A binder at this site had to meet several kinds of chemistry at once: exposed backbone seeking hydrogen-bond partners, nonpolar valine and isoleucine side chains, and acidic groups interspersed with arginines. The target was a polymerase nucleotidyl transferase domain-containing protein from Rhodospirillales, possibly just one domain of it, and the binder was a nanobody.

Target sequence: MHVDKVLPDELLKPLVSALAPKRVILFGSRARGDAHPDSDWDLLVILDDDAPPERLGWRARHEARKGFHRAVDIVACRESAFRARRDIAGTLPFAADSEGIVVYERE

Starting nanobody: EVQLVESGGGLVQTGGSLRLSCTASGSLSGIHRMGWYRQVPGTQYELVAGISKRGRTHYEDSVKGRFTISRDNAKNTLYLQMNSLKPEDTGMYYCAGTIYGKSERSWGQGTQVTVSS

In silico complex, binder last:
Amino acid sequence: MHVDKVLPDELLKPLVSALAPKRVILFGSRARGDAHPDSDWDLLVILDDDAPPERLGWRARHEARKGFHRAVDIVACRESAFRARRDIAGTLPFAADSEGIVVYERE
Amino acid sequence: EVQLVESGGGLVQTGGSLRLSCTASGSLSGIHRMGWYRQVPGTQYELVAGISKRGRTHYEDSVKGRFTISRDNAKNTLYLQMNSLKPEDTGMYYCAGTIYGKSERSWGQGTQVTVSS
């Protein structure tokens, strides 16, 4: 059949550069495959447990997406917080673990 | 790149059952998330069921309780067991999957499911 991109490179590359994440998980409608062309990209960014606290803040997320001109929602959490919550229904880590696509992982 | 081949579609009466299979090239362990999607003519693709590498499943509301997604690592095969089929389930069913850490999703060619009244 074919291959399609689930996340634009112009979003992924600057995000990785700005946040230095351990992993990036796409979730929501674009991960499920039911997105409209104008739907948001929903991203959960997994940071190392020793990442500086400012990497979790609004400014870091703003810098990560500032060159992207479409709607994107970025949430960041530490690896340990992700693992602690990925089995708890109603949390973002649970949603990301259930329907998400890991689009980036650091070596 | 992953190659996906679906099978198991066909014509069935309302209330009947079908089992779809999707065989992946290479080991399923390298594929993070797989799912079954369907397209009803004139509509967008919708996720019917998905399964993560950790085995976490997700189902579209209209199929919960009727469809079951599973995988068999020994056969590199993903299954969709479809029970209590309704005419509304008619459509082309596609298997799709991503390799862990990649932003690309590979699609199979599809298998037709037709549910007659």

All structures and binding changes here were computed from predicted interfaces, and none was measured. Numbering runs sequentially along each chain rather than by an antibody scheme.

At the start, the binder's CDR3 loop and the adjoining W107 made backbone hydrogen bonds to target H2, D4, V6 and V102. CDR1 lay against target E99, I101 and V102, while CDR2 offered R54 and R56 to target D87 and D97. Every replacement below was made in the binder, on the running best.

## Round 1: H58N

The H58N variant, altered in CDR2, was assessed, and the predicted verdict was beneficial. The histidine had only grazed target R32, S98 and E99, and the smaller asparagine found no steady partner. Elsewhere, binder R33, Y37 and R54 gained packing against target I101, G33 and D97 respectively, while binder E104 lost touch with target K5. Removing a poorly engaged ring may have let its neighbors settle closer. This variant became the running best.

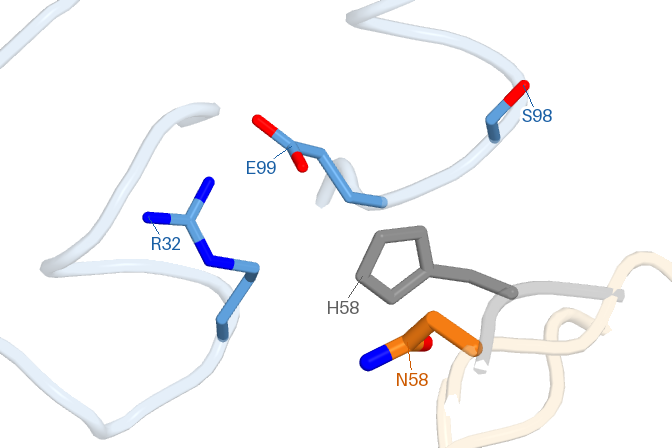
H58N near target R32, S98 and E99, with the old side chain gray, the new one orange and target residues blue. Here and below, any dashes link polar atoms that lie close in one sampled model; a bond that most other predictions lack is treated as absent in the text.

## Round 2: R56Y and S103V

With R56Y in CDR2 and S103V in CDR3, predicted binding came out stronger than for the running best. Tyrosine gave up the arginine's salt bridges to target D87 and D97 and its hydrogen bond to the R86 backbone, but still lay against F94 and S98 and added E99. Valine kept the serine's backbone bond to target V6 and its contact with target V103, and also reached K5.

Valine's branched, nonpolar side chain suits an extended backbone, which may have helped. Hydrogen bonds also shifted: binder H32 and R33 gained bonds to the backbones of target V102 and A31, while binder Y37 lost its bond to target R32. Neither replacement could be credited alone, and both were carried forward.

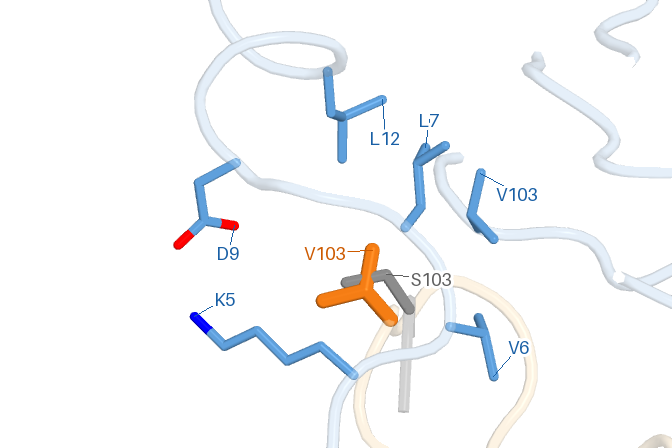
S103V beside target K5, V6 and V103.

## Round 3: H32T and R33K

H32T and R33K were made in CDR1, and the predicted outcome for binding was a steep decline. The variant could not be placed reliably on the target. Binder H32 had rested on target I101 and V102 and bonded to the V102 backbone, while R33 had bonded to the A31 backbone and touched I101. Threonine is shorter than histidine, and lysine lacks arginine's flat, spread-out set of hydrogen-bond donors, so either loss could have mattered. The running best stood.

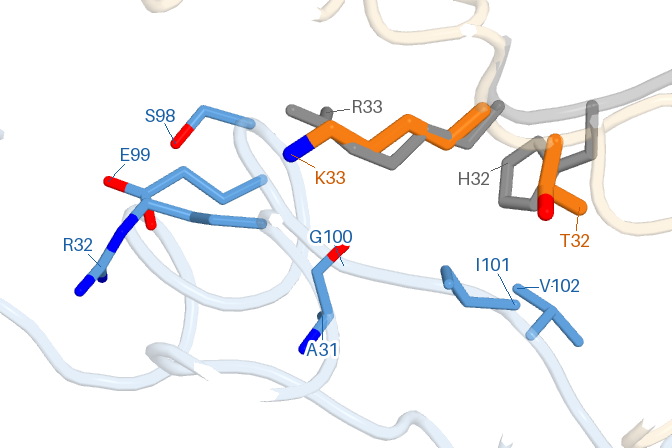
H32T and R33K near target A31, I101 and V102, with the variant laid onto the earlier design's pose.

## Round 4: S106F

The model judged S106F, in CDR3, inconsequential for binding. Serine had only brushed target H2 and V3, whereas phenylalanine lay against V3. A ring beside a valine was a reasonable chemical match, but the added contact brought no clear gain, and the replacement was not kept here.

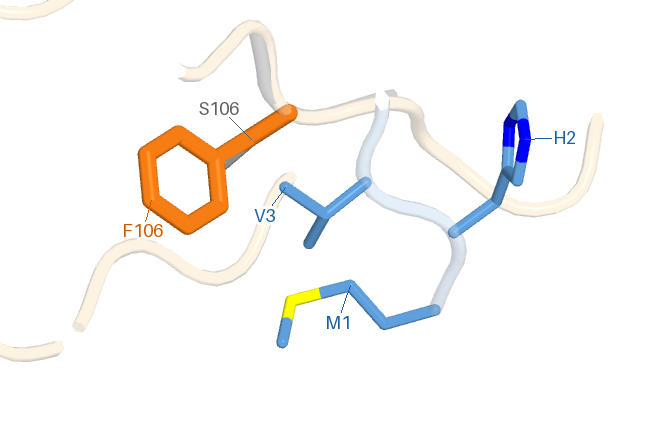
S106F beside target M1, H2 and V3.

## Round 5: Y56H and R105H

With Y56H in CDR2 and R105H in CDR3, modelled binding was far weaker than for the running best, and no dependable pose emerged. Binder Y56 had covered target F94, S98 and E99. Binder R105 had combined a backbone bond and a salt bridge to target D4 with packing on V6. Histidine, shorter than arginine and mostly uncharged at neutral pH, was probably a poor partner for D4, though the smaller ring at 56 may also have cost something. Both were discarded.

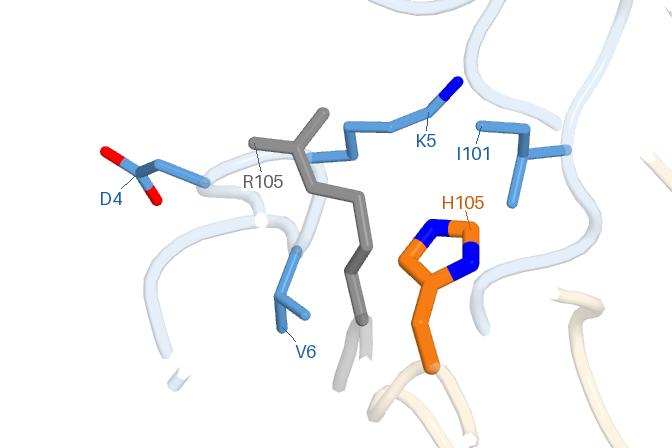
R105H near target D4, K5 and V6.

## Round 6: R33K and E104D

R33K in CDR1 was paired with E104D in CDR3, and predicted binding fell sharply. The complex had no trustworthy arrangement. Both replacements preserved charge, but charge alone did not describe the old contacts: binder R33 had met the target A31 backbone and I101, and E104 had leaned on target V3. Reach and shape may have mattered at either position. Neither change was retained.

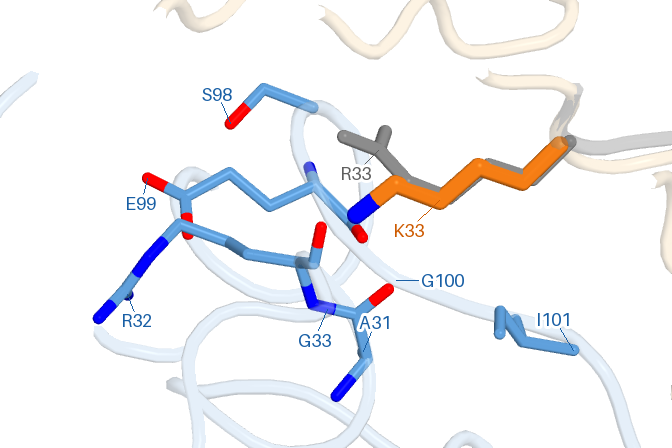
R33K near target A31 and I101, with the variant laid onto the earlier design's pose.

## Round 7: E104L

Evaluated alone, E104L in CDR3 was predicted to be strongly detrimental. The glutamate's listed partner had been target V3, which might have seemed to invite leucine, yet the variant had no reliable pose. The contacts did not explain this. The glutamate may have supported the loop's shape or complemented nearby target K5, and it stayed.

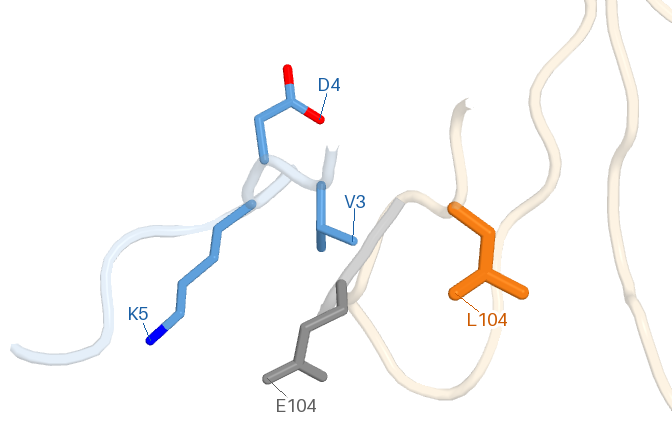
E104L near target V3, D4 and K5, with the variant laid onto the earlier design's pose.

## Round 8: R33M and N58T

With R33M in CDR1 and N58T in CDR2, computed binding came out much weaker than for the running best. Methionine preserved the contact with target I101 but could not supply the arginine's hydrogen bond to the A31 backbone. Binder N58 had by now settled against target R32, whereas threonine only skimmed S98 and E99. Binder S52 also lost its bond to the target S98 backbone, although binder Y56 gained one to D87.

Nonpolar contact alone seemed not to replace arginine at 33, but N58T could have shared the blame. The pair was rejected.

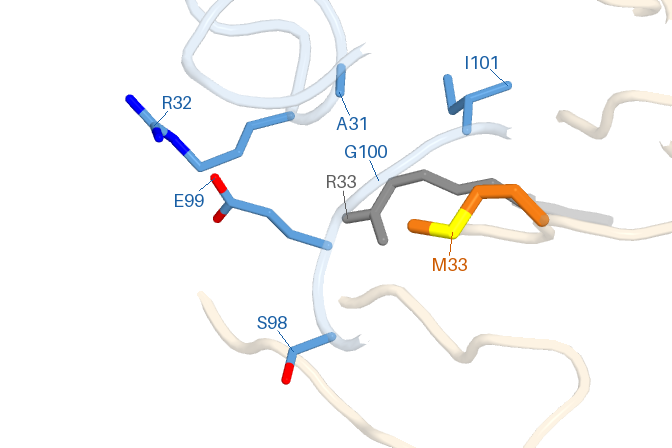
R33M near target A31, E99 and I101.

## Round 9: T98S and R105S

T98S and R105S were introduced in CDR3, and the computed outcome for binding was a large decline. No convincing pose was found. Serine removed a methyl group from binder T98, which had touched target I101, and both the charge and the length with which R105 had engaged target D4 and V6. The second loss was chemically greater, but their effects were not separated. The running best was unchanged.

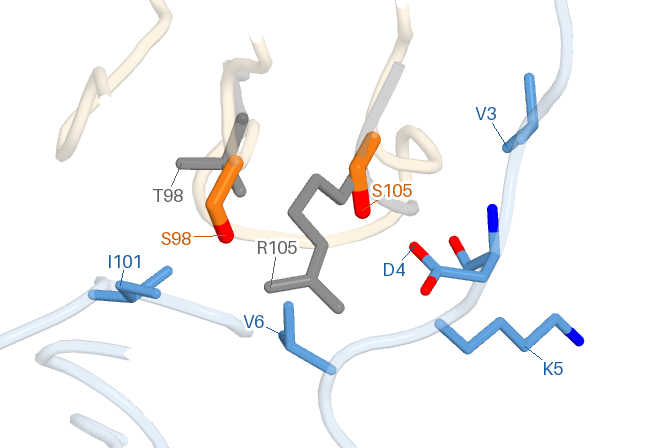
T98S and R105S near target D4, V6 and I101, with the variant laid onto the earlier design's pose.

## Round 10: Y56I and Y100R

For the variant with Y56I in CDR2 and Y100R in CDR3, the predicted verdict was detrimental. Isoleucine retained only target S98 from the tyrosine's contacts with F94, S98 and E99. Binder Y100 had hydrogen-bonded to target R23 and E105 and lain against V102. Arginine kept the V102 contact and formed a salt bridge with E105, but brought its positive charge close to R23.

A hydroxyl can both donate and accept hydrogen bonds, so tyrosine plausibly suited this mixed-charge patch better. Lost coverage at 56 was another possible cause. Both tyrosines remained.

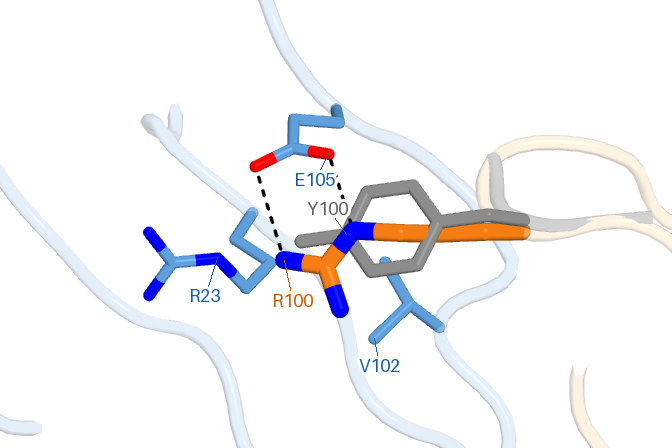
Y100R beside target R23, V102 and E105.

## Round 11: R33F and R105K

With R33F in CDR1 and R105K in CDR3, binding was predicted to be far weaker than for the running best. The model could not settle on a pose. Phenylalanine had no side-chain donor for the target A31 backbone. Lysine could in principle still pair with target D4, though with different geometry, so this result did not show whether it was tolerable alone. Both arginines were kept.

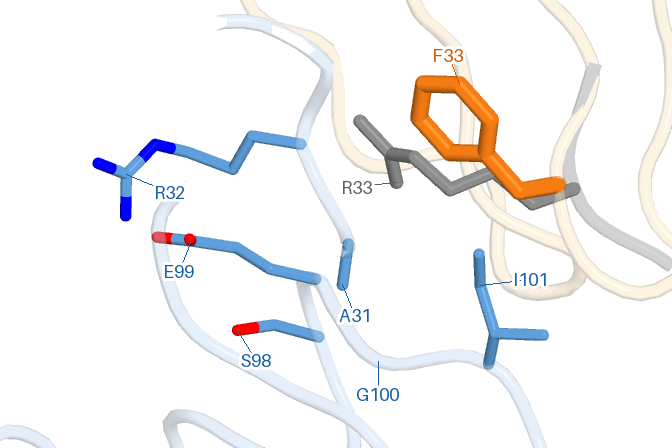
R33F near target A31 and I101, with the variant laid onto the earlier design's pose.

## Round 12: R105E and S106R

The neighboring replacements R105E and S106R were made in CDR3, and modelled binding dropped steeply. The binder's placement became uncertain. Glutamate put a negative charge where arginine had paired with target D4, probably turning attraction into repulsion. An arginine at 106, where serine had scarcely met target H2 and V3, did not rescue the variant, which was set aside.

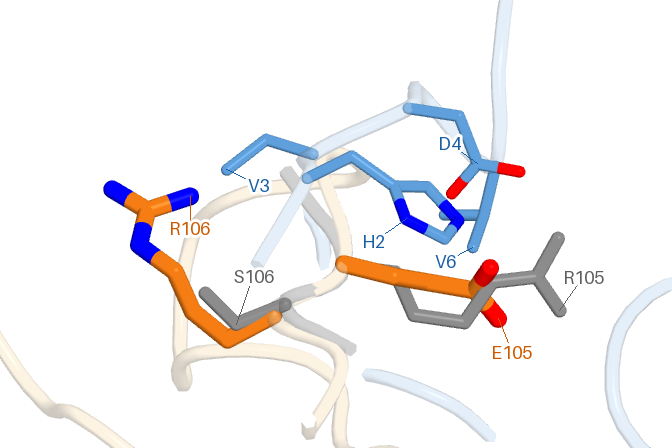
R105E and S106R near target H2, V3, D4 and V6, with the variant laid onto the earlier design's pose.

## Round 13: S52Y and T98W

The model rated S52Y in CDR2 together with T98W in CDR3 as severely detrimental to binding. It produced no reliable complex. Binder S52 had bonded to the target S98 backbone, and binder T98 had touched target I101. Large rings in place of these small side chains may have crowded the interface at either spot. Neither was adopted.

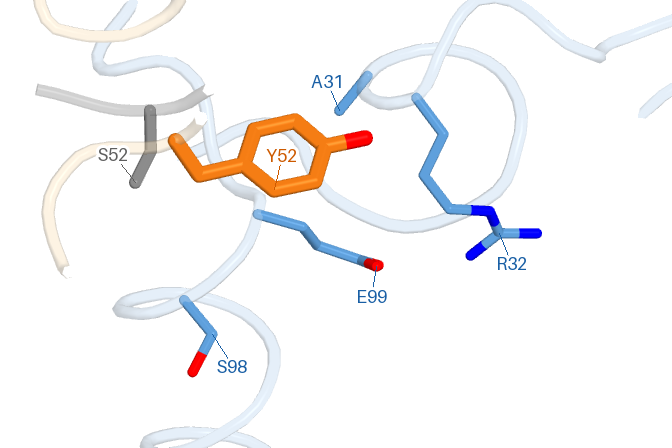
S52Y near target A31, R32, S98 and E99, with the variant laid onto the earlier design's pose.

## Round 14: S52G and S106F

With S52G in CDR2 and S106F in CDR3, predicted binding came out stronger than for the running best. Glycine surrendered the serine's hydrogen bond to the target S98 backbone and made only glancing contact there. Phenylalanine again rested on target V3, and binder Y37 regained contact with target G33.

Because S106F alone had made little difference on the same design in round 4, the gain pointed to S52G or to the combination. Extra room or backbone freedom at 52 may have outweighed the lost bond. Both replacements entered the running best.

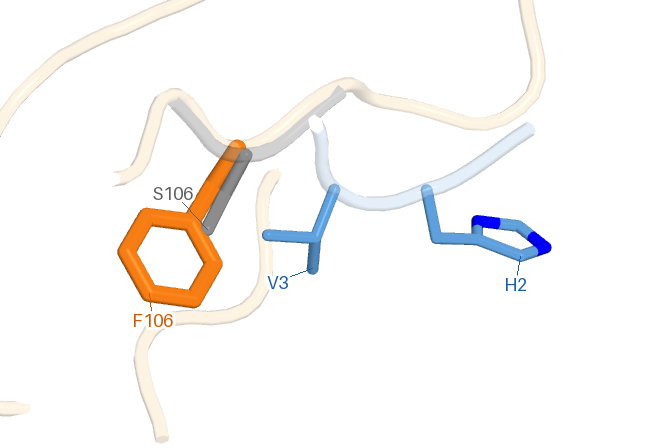
S106F beside target H2 and V3.

## Round 15: G101T and V103L

G101T and V103L were made in CDR3, and the predicted outcome for binding was a large decline. The backbone bonds from these positions to target V102 and V6 survived. Threonine added contact with target E105, while leucine left K5, stayed on target V103 and reached L7, D9 and L12.

Wider contact thus did not mean a better prediction, and the contacts offered no clear cause. Threonine may have strained a backbone suited to glycine, or leucine may have fitted awkwardly beside the acidic D9. The pair was dropped.

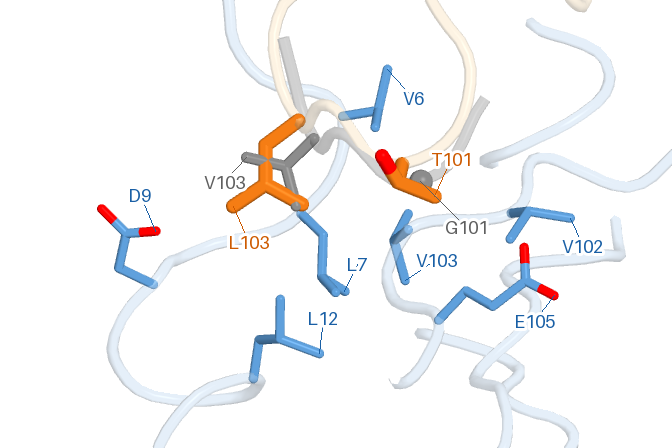
G101T and V103L near target V6, L7, D9, L12, V102, V103 and E105.

## Round 16: R33L

R33L in CDR1 was assessed alone, with a strongly detrimental predicted verdict. Arginine had bonded to the target A31 backbone and lain against E99 and I101, whereas leucine held no steady contact. Neighboring binder H32 also lost its hold on target I101 and V102. The arginine's reach and hydrogen bonding therefore appeared to anchor this part of CDR1, consistent with the earlier lysine, methionine and phenylalanine variants. R33 was retained.

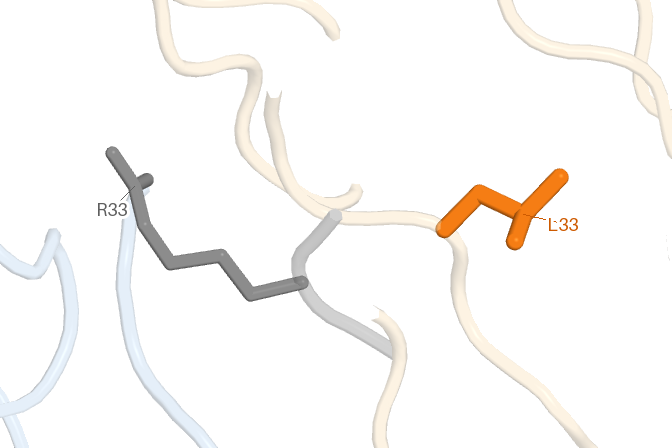
R33L, with the old binder laid onto the new pose and no target residue close enough to be drawn.

## What the predictions favored

The overall best design came from round 14 and carried S52G, R56Y, H58N, S103V and S106F. It was predicted to bind far better than the start, with a confidently modelled interface.

Its sequence: EVQLVESGGGLVQTGGSLRLSCTASGSLSGIHRMGWYRQVPGTQYELVAGIGKRGYTNYEDSVKGRFTISRDNAKNTLYLQMNSLKPEDTGMYYCAGTIYGKVERFWGQGTQVTVSS

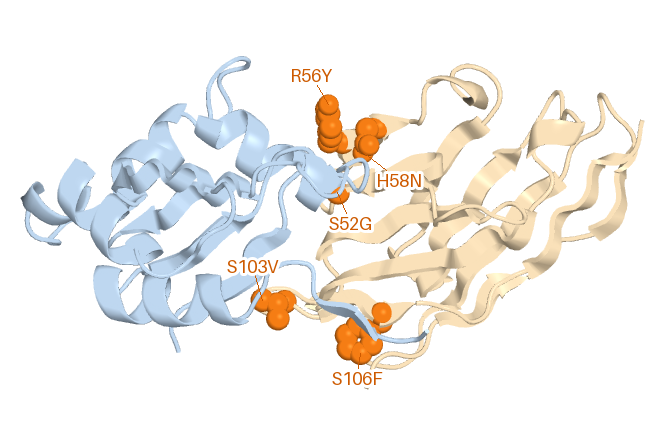
The whole final complex, with the target pale blue, the binder pale orange and side chains that differ from the start as orange spheres.

The predictions favored a binder whose G101, V103, R105 and W107 ran backbone to backbone with target V102, V6, D4 and H2. Arginine at binder 33, reaching the target A31 backbone, and glutamate at 104 had the clearest support, since leucine alone at either position was very costly. Arginine at 105, facing target D4, also looked important, though it was only ever changed alongside another residue.

Around that core, the favored design had H32 and a compact T98 against target I101, valine at 103 against target K5 and V103, and tyrosine at 100 between target R23 and E105. In CDR2 it had glycine at 52, tyrosine at 56 against target S98 and asparagine at 58. Binder R54 paired with target D87 and D97 but was never varied, and position 106 tolerated either serine or phenylalanine.

With the caution that paired replacements left blame shared, the predictions argued against bulky rings at 52 and 98, enlarging 101 and 103 together, negative charge facing target D4, positive charge beside target R23, and trading binder R33 or E104 for a purely nonpolar side chain.